Editing a minibinder against a DUF306 domain-containing protein

The starting design was a 94-residue minibinder, with an N-terminal loop and three helices, that sat against a methionine-rich loop and an adjoining helix of its target, a DUF306 domain-containing protein. All structures and binding changes described here were predicted by computation, and none was measured.

Target sequence: MKLSSKKLLAALSLPMLMTACASNGDDVKEITAADLQHHNWSLISVDGKAVTAEEGQALPNLEVGEKMTANGNAGCNNFFGQAELKNNQFRIEKMALTMKMCMGESMDVEQAFSQTLSDWSDMTLTKDGLVLKNDAHTLTFKLSDWK

Starting binder sequence: QVIFVFEDEEDYEGYKIIENEEEKEEVKEYLRKLRRLLRALKKLNLLTERVLQYYRFYREKVKRGEMTALEFETMKENVNRVRRYIEKKRKKRQ

Structure prediction before any mutation:
Amino acid sequence: MKLSSKKLLAALSLPMLMTACASNGDDVKEITAADLQHHNWSLISVDGKAVTAEEGQALPNLEVGEKMTANGNAGCNNFFGQAELKNNQFRIEKMALTMKMCMGESMDVEQAFSQTLSDWSDMTLTKDGLVLKNDAHTLTFKLSDWK
Amino acid sequence: QVIFVFEDEEDYEGYKIIENEEEKEEVKEYLRKLRRLLRALKKLNLLTERVLQYYRFYREKVKRGEMTALEFETMKENVNRVRRYIEKKRKKRQ
């Protein structure tokens, strides 16, 4: 059935949770607030397409601060909000952006950036950068601290 | 959920709601200009959801009579940005 059905095929509702494999202790190292704080990541690709900065412009970026504040540039506009991290998923709650209507590629980048960061996305963190991925977009960042 | 903000939070004169009738009429004229520009963008297949969201923000502010001086200045700048972009795109086709 392509459309939603009011009848579930599995009327024998044994909890499917009872068949869930036990999670492994060595699966994914939990990303902590400390891993994110005081770092800056530059956006290098959206959905596999390289992001380039125009002359005199920095790449879009994400910085996480002491109290899990988040800020940076989303491509066109600057943003600010409160970062949340849960089960290696990341979002910026109450993500606020300024309202410049940049036209062209920077506005397309901003749409992907804000859509991905304003709601939960899967975070993969490495020593060289991070990846944020949801159903719509994959954003790849490179660590770019100035230290 | 994305929240839209305006720069220069220390300029409290910019946070005042526009009450002057002549200026209120100018605000409405600029909203009409912006709508026309968005229609042109749509015909060129250049209209994005983000730009449309910004237009809706201004439309609601005008409808409620809550446009501030800072918001109006930003809207005027945006009308100019979109106009120049459309002109640039039309020149490339010549």

Binder Ile3 and Val5 paired through their backbones with the target at Met95 and Leu97. Binder Phe4, Phe6, Phe57 and Tyr58 gathered around target Met99, while Leu34, Val51 and Val82 met target Met101. Binder Tyr54 touched both methionines, and Arg50 reached the target helix. Each trial edited the parent sequence, the best design up to that point, and only edits that improved on it were carried forward.

Trial 1, Q1F+F6L, was predicted to be neutral, leaving the parent sequence unchanged. Binder position 1 only grazed target Met95 and Ser118, whether as glutamine or phenylalanine. Leu6 gave up the packing of Phe6 against target Met99 and merely brushed Thr98, suggesting that this aromatic contact was dispensable.

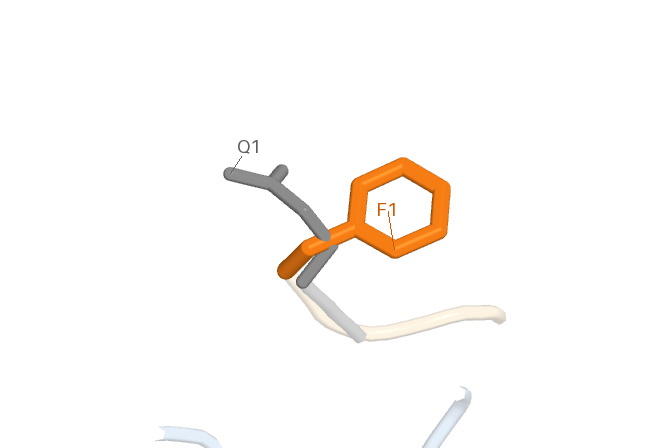
Close-up of Q1F, with the old side chain gray and the new one orange; target residues, blue in close-ups, are too distant to appear here. These views use one predicted model apiece and draw its polar contacts as dashes; only those that persist from model to model count as bonds in the text.

In trial 2, G14L+Y54I, the modelled interaction got stronger. Binder Tyr54 had hydrogen-bonded to target Asn77, Glu110 and the Thr98 backbone. Ile54 lost those bonds but stayed against target Met99 and Met101, and binder Val5 gained packing with target Leu97. A compact, branched hydrophobe may suit these methionines, although Leu14, which had no lasting target contact, could have contributed indirectly. Both edits entered the parent sequence.

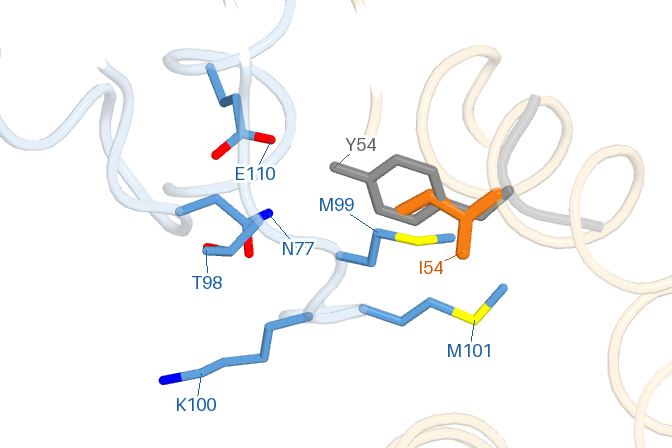
Y54I beside target Asn77, Thr98, Met99, Lys100, Met101 and Glu110.

Trial 3, L34N+N78D, was predicted to be severely damaging, and the variant could not be placed reliably on the target. Binder Leu34 had rested against target Met101, while binder Asn78 had hydrogen-bonded to the target backbone at Met99 and Met101. Aspartate lacks the amide hydrogen-bond donor of asparagine, and Asn34 put a polar group at a hydrophobic contact. Either could explain the loss.

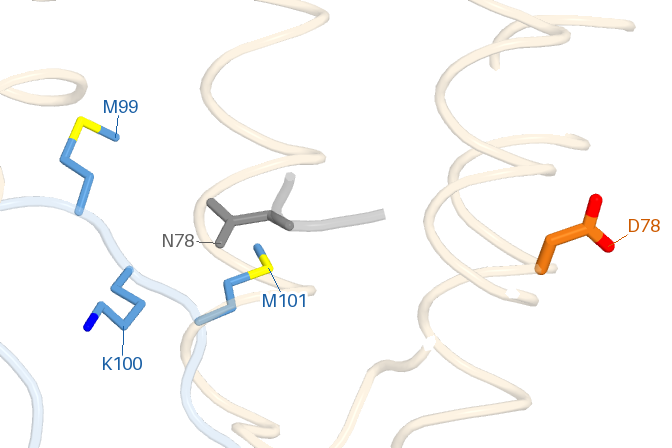
N78D overlaid on the parent pose, with target Met99, Lys100 and Met101.

With N78Y+Y85L in trial 4, the modelled interaction got much weaker, and again no trustworthy arrangement emerged. Tyrosine probably could not reproduce the close backbone bonding of binder Asn78. However, the binder also lost the Tyr85 ring that had lain against target Met103 and Gly104, so the cause remained uncertain.

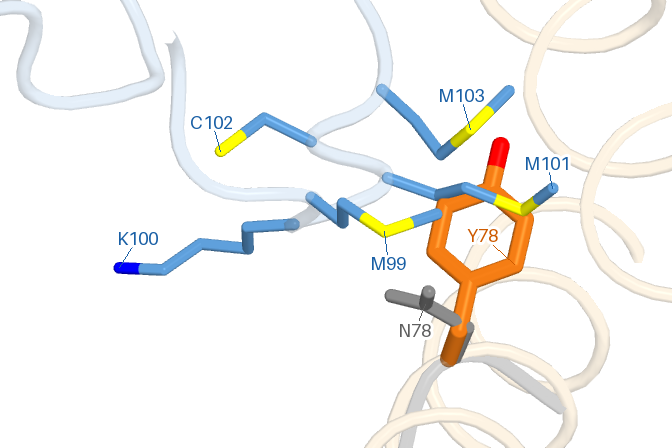
N78Y superimposed on the parent pose, with target Met99 through Met103.

The edits of trial 5, I3V+V51Y, were predicted to be tolerated, without a gain, and were not kept. Binder Val3 retained the backbone pairing but lost the packing against target Lys94 and Ala96. Tyr51 exchanged contact with target Met103 for a hydrogen bond to the Cys102 backbone. Binder Tyr85 also bonded to the target Gly104 backbone, while binder Glu7 and Leu41 lost contacts. Gains and losses may have cancelled.

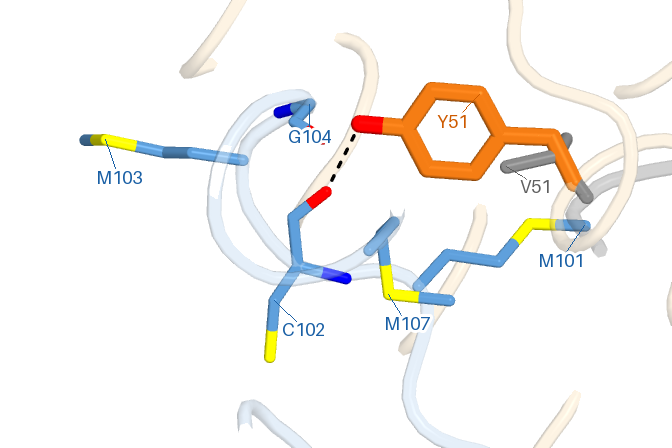
V51Y with target Met101 through Gly104 and Met107.

Trial 6, E7Q+V51F, was predicted to impair binding. Binder Glu7 had hydrogen-bonded to the target's own Asn78 and touched its Thr98, whereas Gln7 lay against target Phe80. Phe51 contacted target Met101, Cys102 and Met103, but left Met107 and made no hydrogen bond like that of Tyr51. Since tyrosine had been accommodated, ring size alone seemed an unlikely explanation.

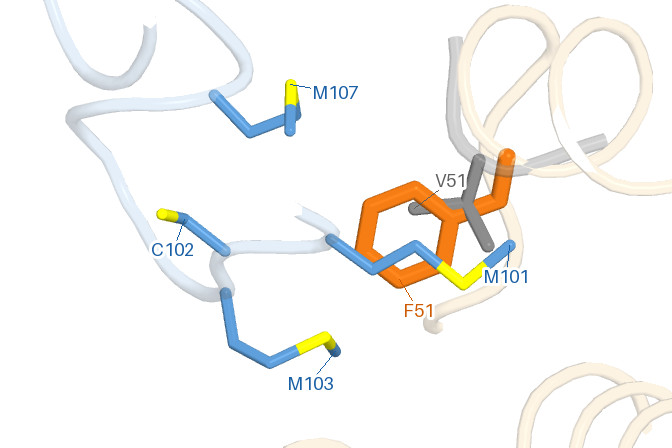
V51F with target Met101, Cys102, Met103 and Met107, the old binder overlaid on the new pose.

For trial 7, R50T+R81H, the modelled interaction got weaker. Binder Arg50 had formed a salt bridge with target Glu110 and a hydrogen bond to Ser114, and the short, uncharged threonine kept only the packing against target Met107. His81 relieved a close approach of like charges with target Lys100 but also lost the packing there. Any benefit from that relief was apparently outweighed.

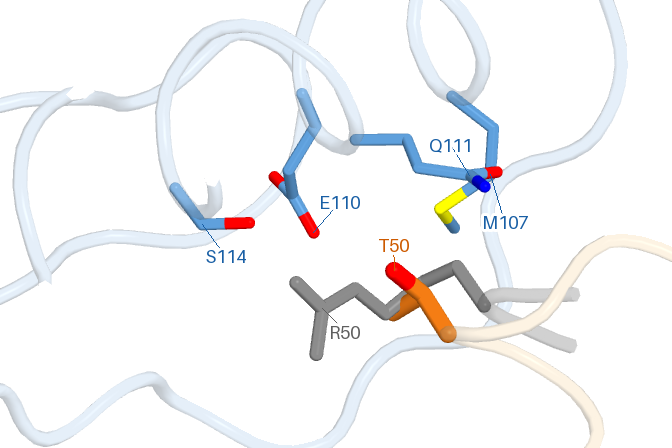
R50T facing target Met107, Glu110, Gln111 and Ser114.

I3R+E7Q, in trial 8, was predicted to be deleterious. Neither new residue held a lasting target contact, so position 3 lost both its packing and its backbone pairing. Binder Phe4 and Val5 lost packing too, suggesting that the N-terminal loop had loosened beyond the edited sites.

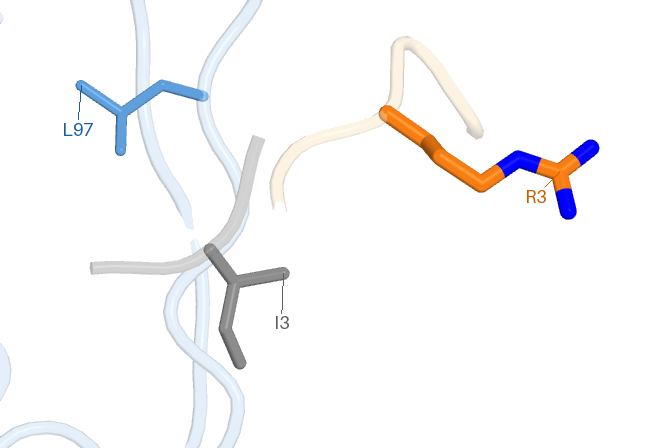
I3R near target Leu97, the old binder overlaid on the new pose.

Trial 9 introduced E7V+R81L and was predicted to be damaging. Binder Leu81 stayed against target Lys100 without the charge repulsion, a seemingly sensible exchange. Yet Val7 did not engage the target, binder Val2 left target Leu97, and Ile3 lost its backbone bond to target Met95. Loosening of the loop may have masked any gain at position 81.

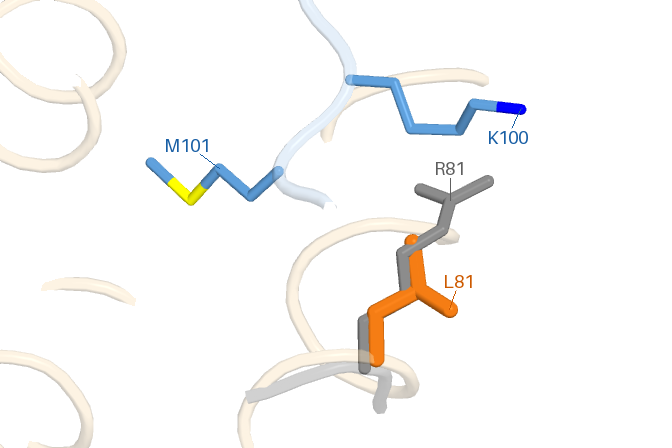
R81L beside target Lys100 and Met101.

In trial 10, E7K+R50K was predicted to impair binding. Binder Lys50 preserved the positive charge but not the bonds to target Glu110 and Ser114, which may require the reach and broad guanidinium group of arginine. Lys7 found no stable partner, the binder shifted on the target, and its N-terminal contacts thinned, so neither edit could be blamed alone.

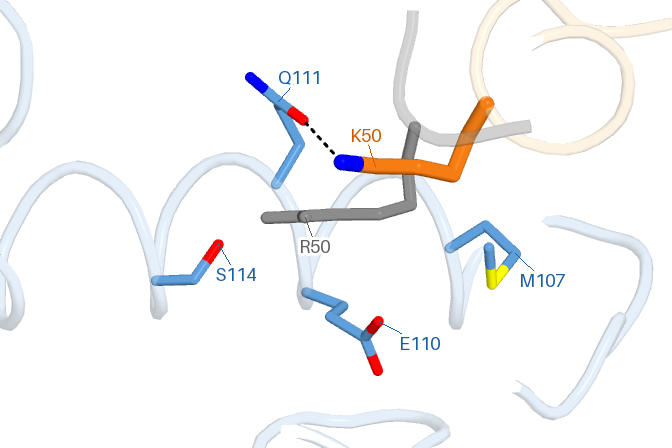
R50K with target Met107, Glu110, Gln111 and Ser114.

Trial 11, I3V+E21P, made the modelled interaction weaker. Unlike in trial 5, binder Val3 lost its hold on the target, and Val5 left target Phe80. Position 21 lay outside the interface, but proline can disrupt a helix and might have disturbed the binder's first one.

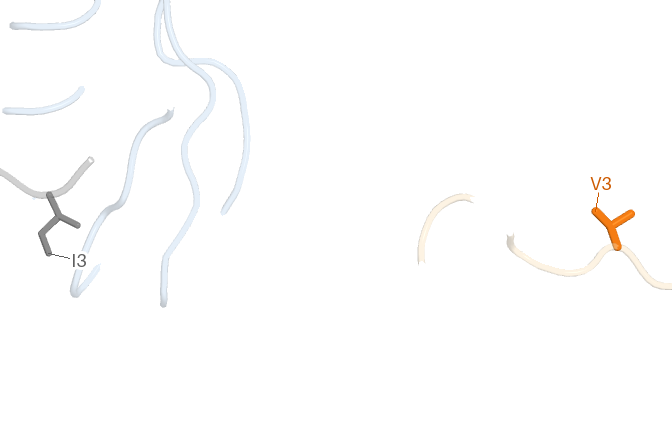
I3V with the old binder overlaid on the new pose and no target residue near enough to draw.

Trial 12, T48K+R64E, was predicted to be advantageous. Binder Thr48 had only skimmed target Met107 and Asp108, whereas Lys48 packed against both and formed a salt bridge with Asp108. Its long hydrocarbon stem and charged tip plausibly suited that pair, though its effect was not separated from that of Glu64, which made no persistent target contact. Binder Glu7 lost its bond to target Asn78, suggesting that this bond was not essential. Both edits joined the parent sequence.

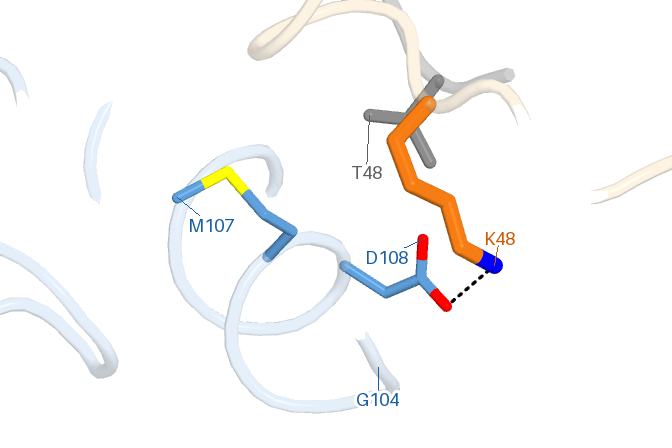
T48K beside target Gly104, Met107 and Asp108.

E7L+I54L, in trial 13, was predicted to be strongly deleterious, and no dependable placement was found. Binder Glu7 by then touched the target only lightly, while Ile54 lay against target Met99 and Met101. The different branching of leucine may have fitted poorly there, but the contacts did not explain so large a loss.

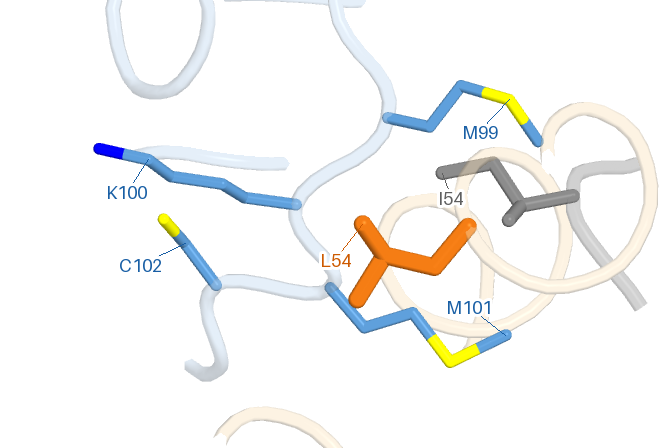
I54L overlaid on the parent pose, with target Met99 through Cys102.

In trial 14, F6D+E7P was predicted to improve binding. Binder Pro7 settled against target Thr98, although Asp6 only brushed Thr98 and Met99, and binder Tyr58 lost its contact with that methionine. Proline may have stiffened the loop in a suitable shape, and aspartate may have suited a largely exposed position. Both edits were carried into the parent sequence.

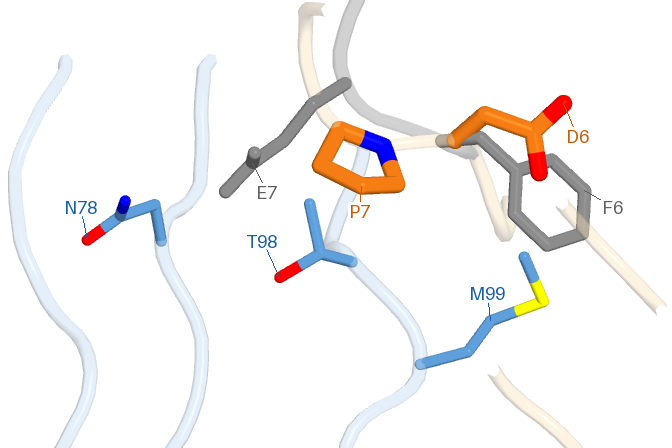
F6D+E7P with target Asn78, Thr98 and Met99.

With Q1G+I3V in trial 15, the modelled interaction got far weaker. Binder Gly1 lost the faint contacts of Gln1 with target Ser118 and Asp119, and Val3 kept neither the packing nor the backbone pairing of Ile3. A more flexible terminus and a shorter side chain may together have released this end of the loop.

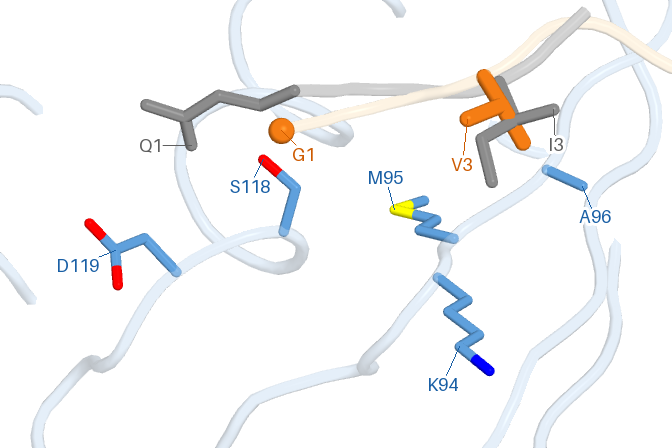
Q1G+I3V with target Lys94, Met95, Ala96, Ser118 and Asp119.

Trial 16, I3V+E87R, was predicted to be highly damaging. Binder position 87 had no lasting target contact before or after. Val3 again disengaged, and binder Val2, Phe4 and Val5 lost packing with target Leu97, Met99 and Phe80, respectively. Valine thus appeared a less reliable anchor than isoleucine, able to hold in trial 5 but not in the other combinations, although it was never tested alone.

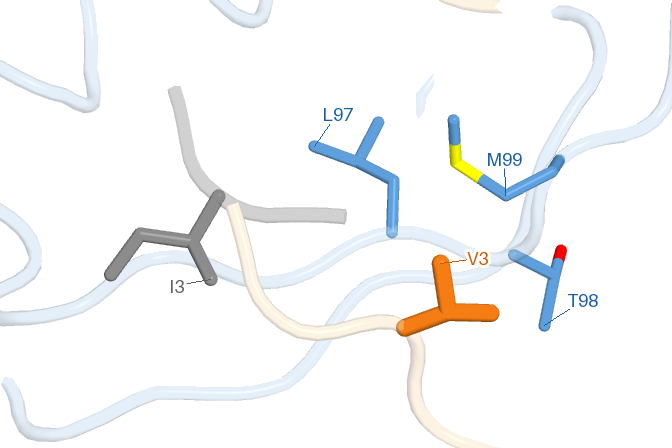
I3V with target Leu97, Thr98 and Met99, the old binder overlaid on the new pose.

The best design came from trial 14 and carried F6D+E7P+G14L+T48K+Y54I+R64E. It was predicted to bind far better than the starting design, with a confidently modelled interface.

Final binder sequence: QVIFVDPDEEDYELYKIIENEEEKEEVKEYLRKLRRLLRALKKLNLLKERVLQIYRFYREKVKEGEMTALEFETMKENVNRVRRYIEKKRKKRQ

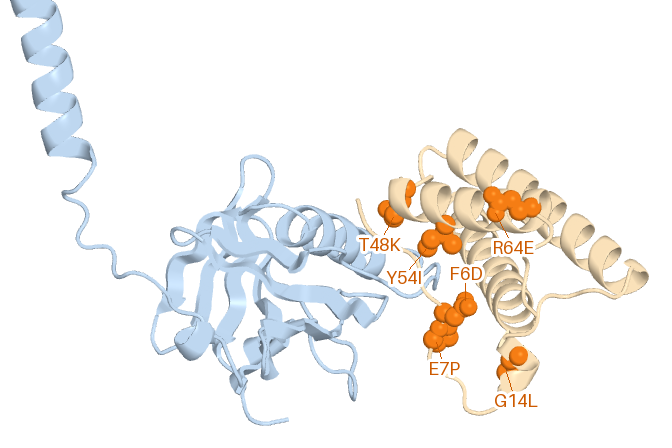
The final complex, with the target pale blue, the binder pale orange and side chains that differ from the start as orange spheres.

The predictions favored a binder that gripped the target's methionine-rich loop by both backbone and side chains. Binder Ile3 and Val5 supplied the backbone pairing, Pro7 met target Thr98, and the small amide of binder Asn78 bonded to the backbone farther along. Hydrophobic binder residues, including Phe4, Leu34, Val51, Ile54, Phe57, Val82 and Tyr85, covered target Met99, Met101 and Met103. At the target helix, the predictions favored long, positive side chains, with Lys48 paired to target Asp108 and Arg50 to target Glu110.

Because edits came in pairs, the warnings are tentative. The predictions argued against shortening or charging binder position 3, making position 34 polar, replacing Arg50 even with lysine, putting leucine at position 54, or placing an acidic or bulky residue at position 78.